The target is 1-acylglycerol-3-phosphate O-acyltransferase from Polyphaga.

Target sequence: MQLLKLQNRKRQNYGCFLKVQDVTRARYMHSKRGAFHMAISAQLPILPVVYSRYYFLDKKERRFDHGKIIMTTLPPIHTTGMTVNDIDKLMQQTRDVMIPVFQESNKEVLESVGIIPPPTTG

Starting binder: MEDFVNIFMQMEEISEDGDTRRYEILRFRIDPDMDRDDFDDLMDEMEEKLKAFVEEVIEDEGYADFILAFFRAFIEVLKEAIEEEFEEED

In silico complex, binder last:
């Protein structure tokens, strides 16, 4: 996923998006440092988006099963009043909220492989 | 033993107070033996249904734009994963 520039209409639903699949790797979060710097400089919130791994397809095993993908949107992390000196704290805060969500969604998706879930009420 | 594979696209929304809402966005069927043209048609249908869902369910225009961006990313990930399978079969 790419960073999306905020259209500044009330600042409620826009911000910098982070690609999440690799949040468990410190190297990946470091390579995204520019995105956090941009969010701080523009005083835009971070809008974390986590999407799970998928397990329904495995080309080595030639397995193609029923399965699901979960995308999770998290609450904004506000940068109001932050400066570039806060960038490491912002990056760590963002990682800390995203990793548990990624791990839990991966567990659920893995457990769903080969199962046709009933329709969700709602 | 079944010829079709069912894929489910689920969205979760975690609000600031910690409440979680779940939405089932799409269910679609993939024939593992479908050719590239059939797969492309399925992906177009998926995108149309996704767009219709977001426009009908999400009233806030700015929020709808964010949700569409997320679902397009899902579709792109699926396309890449399944297109790699087609290339290996060719």

Every structure and every effect on binding described here is computed, not measured.

How does swapping the binder's Glu12 to Lys and Glu24 to Ile change affinity? In the parent, the best design so far, Glu12 pairs its backbone with target Met71 and Thr73, while Glu24 hydrogen-bonds to target Thr120.

Prediction: It probably falls sharply, and the parent stays. No reliable pose emerges. Isoleucine cannot make Glu24's side-chain hydrogen bonds, but either swap could be responsible.

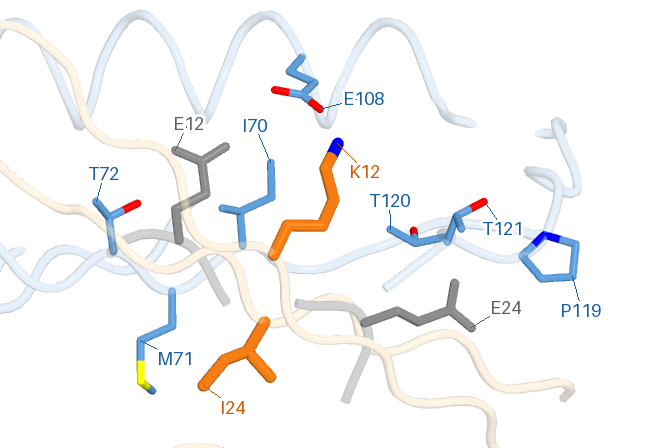
Glu12 to Lys and Glu24 to Ile near target Ile70, Glu108 and Thr120, with old side chains gray, new ones orange and target residues blue. Only one of the repeated predictions is pictured each time, with dashes for its possible hydrogen bonds; the text follows the consensus of the predictions, so the two can differ.

Would Gly62 to Glu with Phe66 to Asn hurt the binder's grip? Loop residue Gly62 grazes target Tyr14; helical Phe66 rests on target Tyr14 and Phe17.

Prediction: No, binding should hold steady, and the parent is kept. Asn66 still meets target Phe17, suggesting that an aromatic ring is optional here.

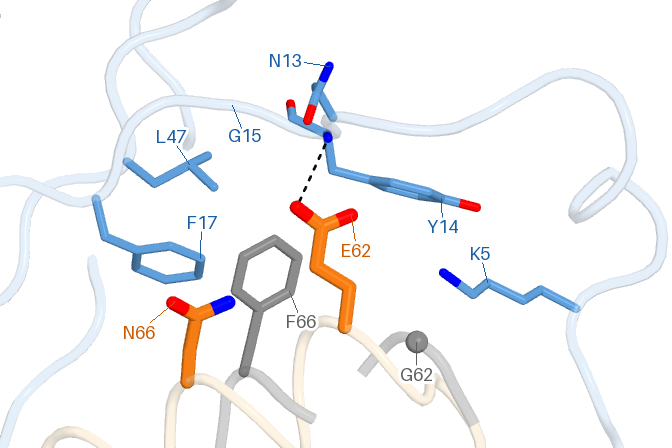
Gly62 to Glu and Phe66 to Asn near target Tyr14 and Phe17.

Are Ile7 to Lys, Glu13 to Lys, Phe74 to Arg and Leu78 to Ile together affinity-enhancing, affinity-reducing or neutral? Ile7 and Leu78 touch target Phe56, Glu13 skims target Thr73, and Phe74 lies against target Tyr51 and Ile69 to Met71.

Prediction: Strongly affinity-reducing, with no dependable pose, so the parent stays. Placing charges at 7 and 74 against a hydrophobic surface is a plausible cause.

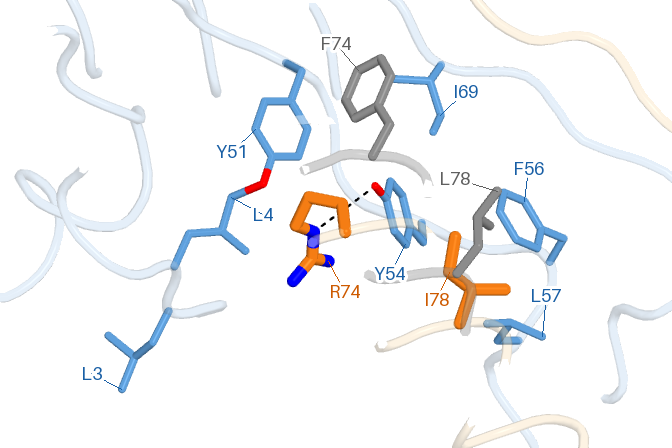
Phe74 to Arg and Leu78 to Ile near target Tyr51, Phe56 and Ile69.

Does combining Gln10 to Arg, Glu24 to Gly, Gly62 to Arg and Phe70 to Leu raise, lower or preserve binding? Gln10 hydrogen-bonds to target Lys68 and Glu24 to target Thr120. Gly62 makes little contact, while Phe70 covers target Phe17, Val49, Met71 and Thr73.

Prediction: It lowers binding, and the parent remains. The pose shifts and the Thr120 bonds vanish. Arg10 gains a salt bridge to target Glu108 but sits near the like-charged Lys68, and binder Arg22 loses its own bridge, so the exchange may gain nothing.

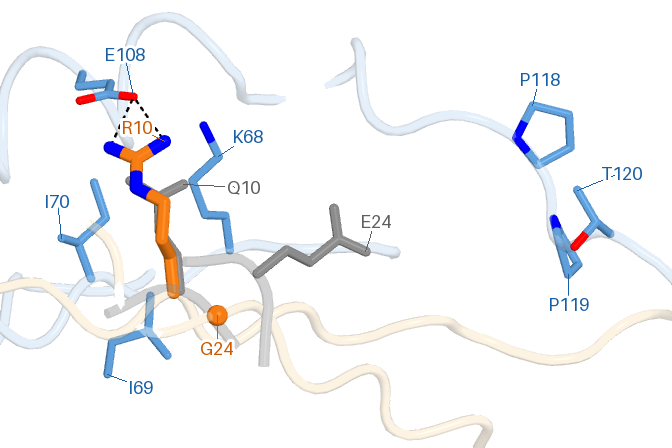
Gln10 to Arg and Glu24 to Gly near target Lys68, Glu108 and Thr120.

Do Glu2 to Asp, Phe4 to His, Asn6 to Ser and Tyr63 to Asn leave binding unchanged? Only Asn6 is closely engaged, with target His66 and Gly67.

Prediction: Yes, roughly unchanged; the parent is kept. Ser6 retains the backbone bonds and His4 settles against target His66. The backbone at position 6 seems to matter more than its side chain.

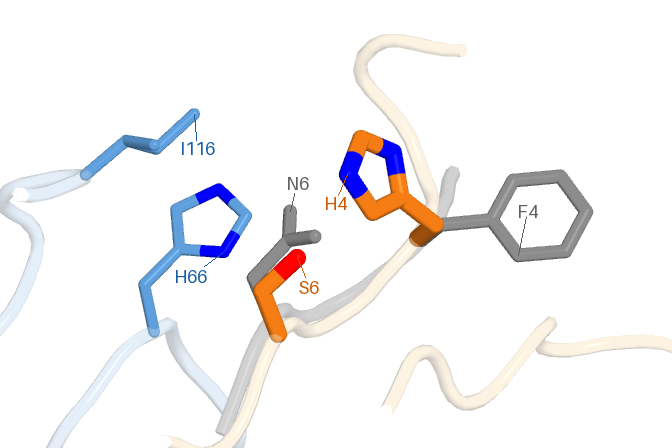
Asn6 to Ser and Phe4 to His near target His66 and Ile116.

How do Glu12 to Met and Ala81 to Lys change affinity? Glu12 lies on target Ile70 and Thr72, near the like-charged Glu108. Ala81, on the second helix, touches target Tyr54.

Prediction: They probably lower it greatly, and the parent stays. The model finds no convincing pose. Removing a possible repulsion is evidently not enough, and lysine may crowd Tyr54.

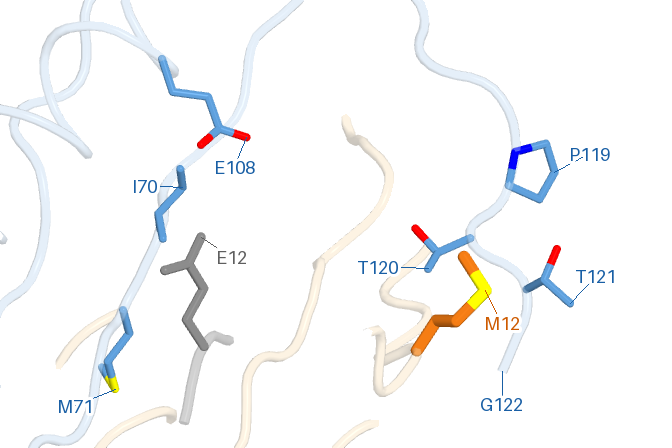
Glu12 to Met near target Ile70, Met71 and Glu108.

Would Arg22 to Tyr with Glu24 to Ser hurt the grip? From the second strand, Arg22 forms a salt bridge with target Glu108 and Glu24 bonds to target Thr120.

Prediction: Yes, binding should weaken, so the parent remains. Neither replacement holds a contact, and binder Arg27 releases the backbone of target Pro117 and Pro118. These polar links probably help secure the target's tail.

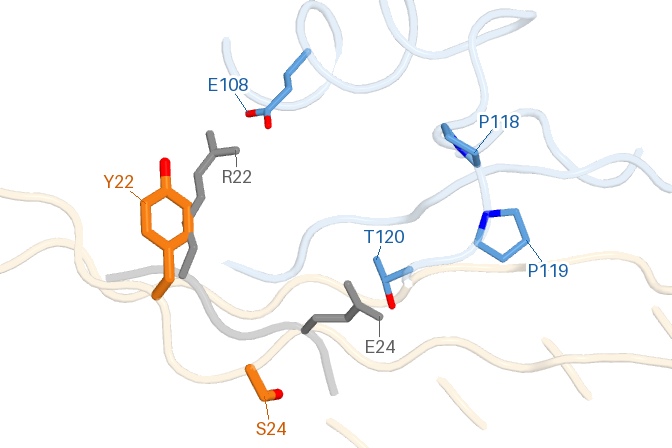
Arg22 to Tyr and Glu24 to Ser near target Glu108 and Thr120.

Is Gly62 to Gln with Phe70 to Ala affinity-enhancing, affinity-reducing or neutral? Gly62 brushes target Tyr14, and Phe70 spans target Phe17, Val49, Met71 and Thr73.

Prediction: About neutral, and the parent is kept. Ala70 still touches target Val49 and Met71, and its backbone bonds to target Tyr51. The large ring appears dispensable, so Leu70 alone is unlikely to explain the earlier decline.

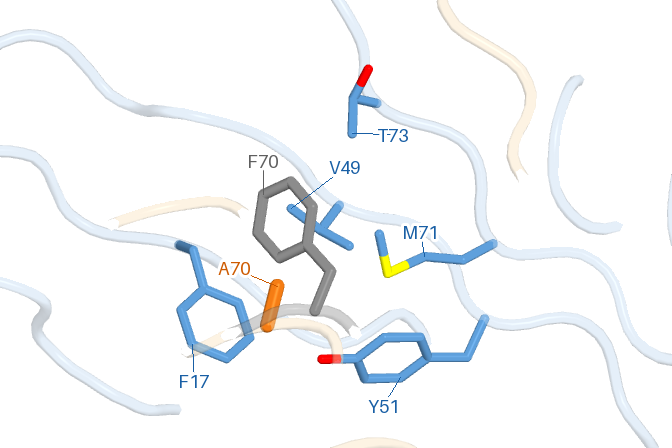
Phe70 to Ala near target Phe17, Val49 and Tyr51.

Does combining Phe8 to Ile, Asp31 to Asn, Ala73 to Asn and Glu85 to Tyr raise, lower or preserve binding? Phe8 pairs with the target's strand and touches its Lys68, Ile116 and Pro117. Asp31 and Ala73 have no lasting contacts, and Glu85 grazes target Leu57 and Lys59.

Prediction: It raises binding, and this candidate becomes the parent. In a shifted pose, Ile8 keeps the strand pairing and Tyr85 nestles against target Leu57, Arg62 and Phe64. That new aromatic packing is a likely contributor, though no swap is tested alone.

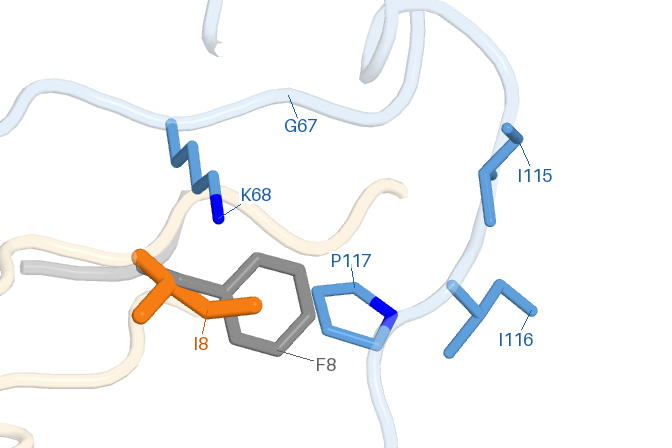
Phe8 to Ile near target Lys68, Ile116 and Pro117.

Do Glu16 to Ser, Val57 to Ala, Asp60 to Glu and Glu88 to Pro leave binding unchanged? Loop residue Glu16 touches target Pro75 and hydrogen-bonds to target His78; the others make slight contact at most.

Prediction: Yes, essentially unchanged, so the parent stays. Ser16 gives up the His78 bond, suggesting that this peripheral link is expendable.

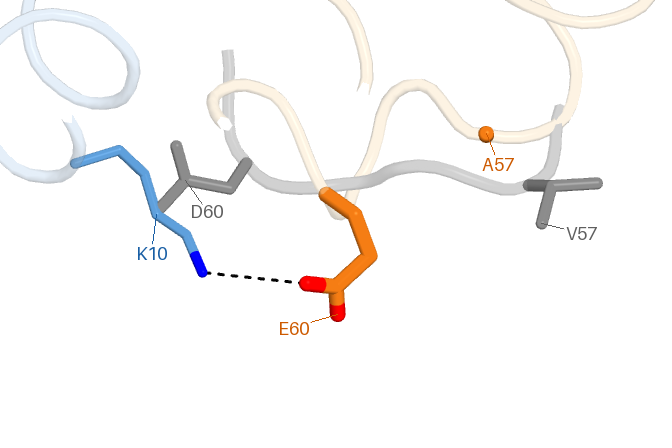
Asp60 to Glu and Val57 to Ala, with target Lys10.

How do Ile7 to Val, Met11 to Glu, Glu16 to Tyr and Asp60 to Gln change affinity? Ile7 rests on target Phe56 and Phe64, and Glu16 meets target Pro75 and His78. Met11 grazes target Met71, and Asp60 the region around target Tyr14.

Prediction: They probably cut it sharply, and the parent remains. No trustworthy pose forms. Reduced packing at 7 or a charge beside Met71 could unsettle the first strand.

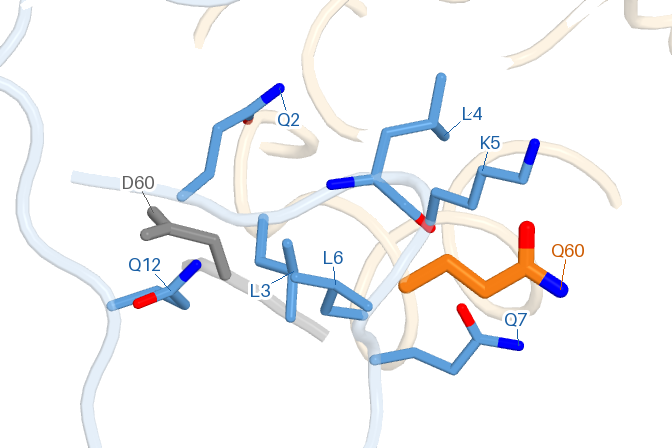
Asp60 to Gln near target Leu4, Gln7 and Gln12.

Would Leu78 to His with Phe86 to Tyr hurt the grip? On the second helix, Leu78 contacts target Phe56 and Phe86 just reaches target Phe64.

Prediction: Yes, binding should weaken greatly; the parent stays. His78 touches target Tyr54 and Phe56, while Tyr86 makes no stable contact. The contacts hardly explain so large a drop, though histidine may be too polar for this site.

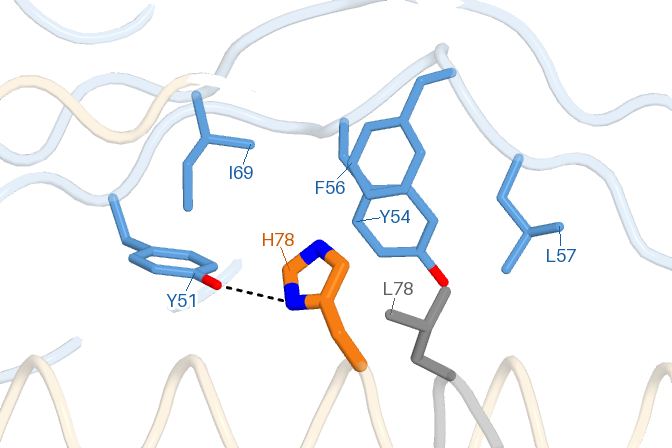
Leu78 to His near target Tyr54, Phe56 and Ile69.

Are Val5 to Leu, Ile7 to Leu, Arg21 to Trp and Phe74 to Leu together affinity-enhancing, affinity-reducing or neutral? Val5 and Ile7 touch target Phe64, Arg21 has no regular partner, and Phe74 sits against target Tyr54, Phe56 and Ile69.

Prediction: Strongly affinity-reducing, without a settled pose, so the parent is kept. Hydrophobicity alone seems insufficient: leucine favors strands less than valine or isoleucine, and fills less space than phenylalanine.

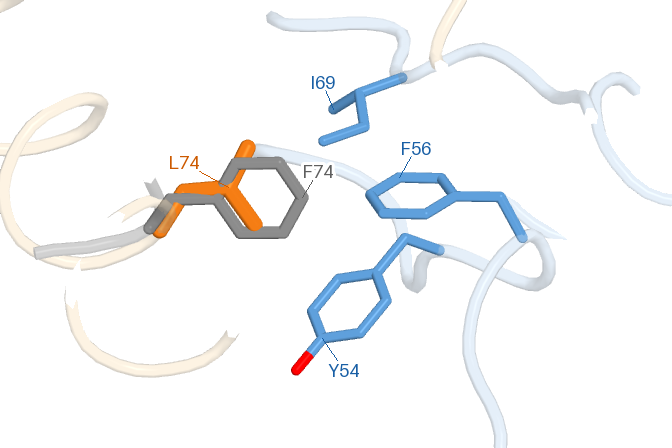
Phe74 to Leu near target Tyr54, Phe56 and Ile69.

Does combining Glu12 to Val, Ile30 to His, Ala64 to Gly and Phe71 to Leu raise, lower or preserve binding? Glu12 pairs with the target's strand, Ile30 touches target Phe64 and Phe71 touches target Met71. Ala64 has no lasting contact.

Prediction: It lowers binding greatly, and the parent stays. No credible pose remains. Altering two hydrophobic contacts may contribute, as may replacing Glu12.

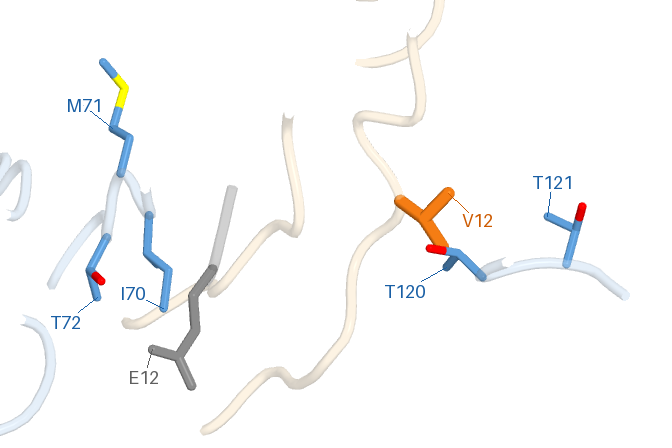
Glu12 to Val near target Ile70, Met71 and Thr72.

Do Phe4 to Leu, Glu12 to Phe, Arg27 to Lys and Glu59 to Asp leave binding unchanged? Glu12 lies on target Thr72, Arg27 bonds to the backbone of target Pro117 and Pro118, and the other two make only glancing contact.

Prediction: No, binding falls steeply, and the parent remains. The pose is again uncertain. Lysine may not reproduce arginine's forked hydrogen bonding. Every candidate replacing Glu12 has also fared badly, though always alongside other swaps.

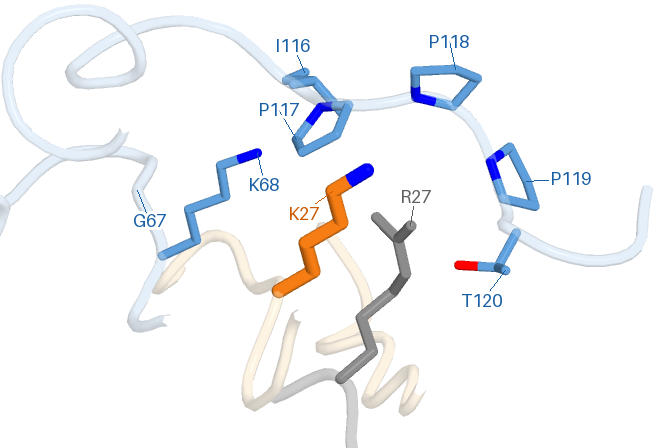
Arg27 to Lys near target Pro117 and Pro118.

How do Glu16 to Ser and Asp60 to Gln change affinity? Glu16 contacts target Pro75 and His78, while Asp60, on the first helix, skims target Gln12 to Tyr14 and Phe17.

Prediction: They probably raise it, and this candidate becomes the parent. Neither new residue makes much contact, so the benefit looks indirect. The pose shifts, binder Gln10 bonds to target Glu108, and binder Phe74 gains target Ile70 and Met71. Each swap appeared earlier without a gain, in different company.

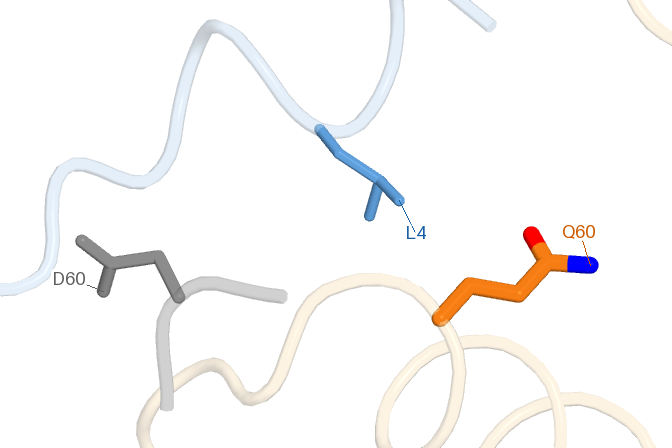
Asp60 to Gln, with target Leu4.

Would Met9 to Pro with Glu89 to Gln hurt the grip? Met9, in the first strand, rests on target Ile69; Glu89 forms a salt bridge with target Lys59.

Prediction: Yes, binding should weaken severely, so the parent stays. Both contacts disappear and the binder sits differently. Proline lacks a backbone NH and probably distorts the pairing strand, while glutamine cannot form the salt bridge.

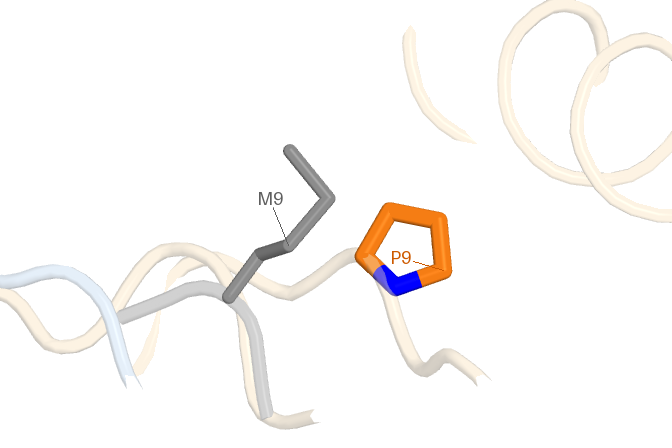
Met9 to Pro, with no target residue near enough to draw.

Are Glu13 to Asp, Asn73 to Thr, Ala81 to Arg and Glu87 to Met together affinity-enhancing, affinity-reducing or neutral? Glu13 grazes target Leu3 and Thr73. Asn73 touches target Tyr51, Ala81 touches target Tyr54, and Glu87 makes a backbone bond with target Lys59.

Prediction: Affinity-reducing, and the parent is kept. Asp13 gains a salt bridge to target Arg9, and Arg81 bonds to target Tyr54. However, the Tyr51 and Lys59 contacts fade and binder Gln10 loses target Glu108, which may outweigh those additions.

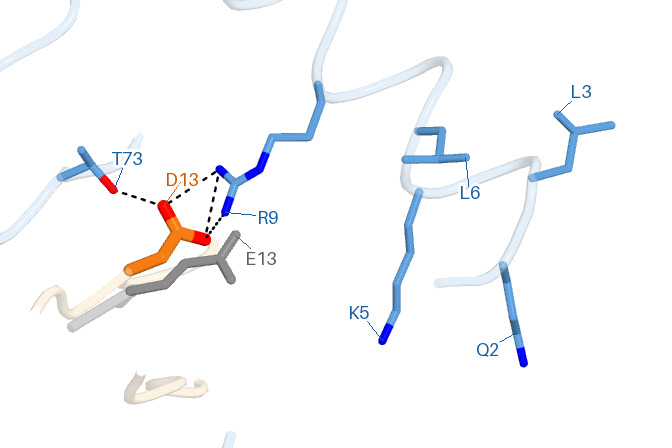
Glu13 to Asp near target Arg9 and Thr73.

The best design overall carries Phe8 to Ile, Glu16 to Ser, Asp31 to Asn, Asp60 to Gln, Ala73 to Asn and Glu85 to Tyr. It is predicted to bind far better than the starting design.

Final binder: MEDFVNIIMQMEEISSDGDTRRYEILRFRINPDMDRDDFDDLMDEMEEKLKAFVEEVIEQEGYADFILAFFRNFIEVLKEAIEEYFEEED

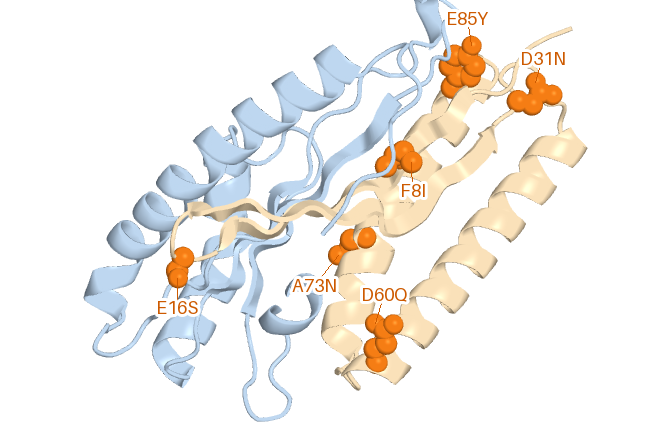
The whole final complex, with the target pale blue, the binder pale orange and side chains that differ from the start as orange spheres.

For this target, the predictions favor an unbroken binder strand, positions 6 to 14, paired with target Gly67 to Thr73. Beside it, they favor well-fitted hydrophobic side chains, binder Ile7, Met9, Phe74 and Leu78, against the patch formed by target Tyr51, Phe56, Ile69 and Met71. A small residue at binder position 81 suits target Tyr54, and tyrosine at 85 suits the loop from target Leu57 to Phe64.

Among the binder's polar residues, they favor keeping Gln10 and Arg22 for target Glu108, Arg27 for the target's tail, and Glu12 and Glu24, whose replacement always accompanies a decline. Positions 6, 62, 66 and 70 look more forgiving. Since swaps came in groups, these preferences are inferences, as are the things to avoid: proline in the pairing strand, charged or polar groups on the hydrophobic patch, and long basic side chains at 81.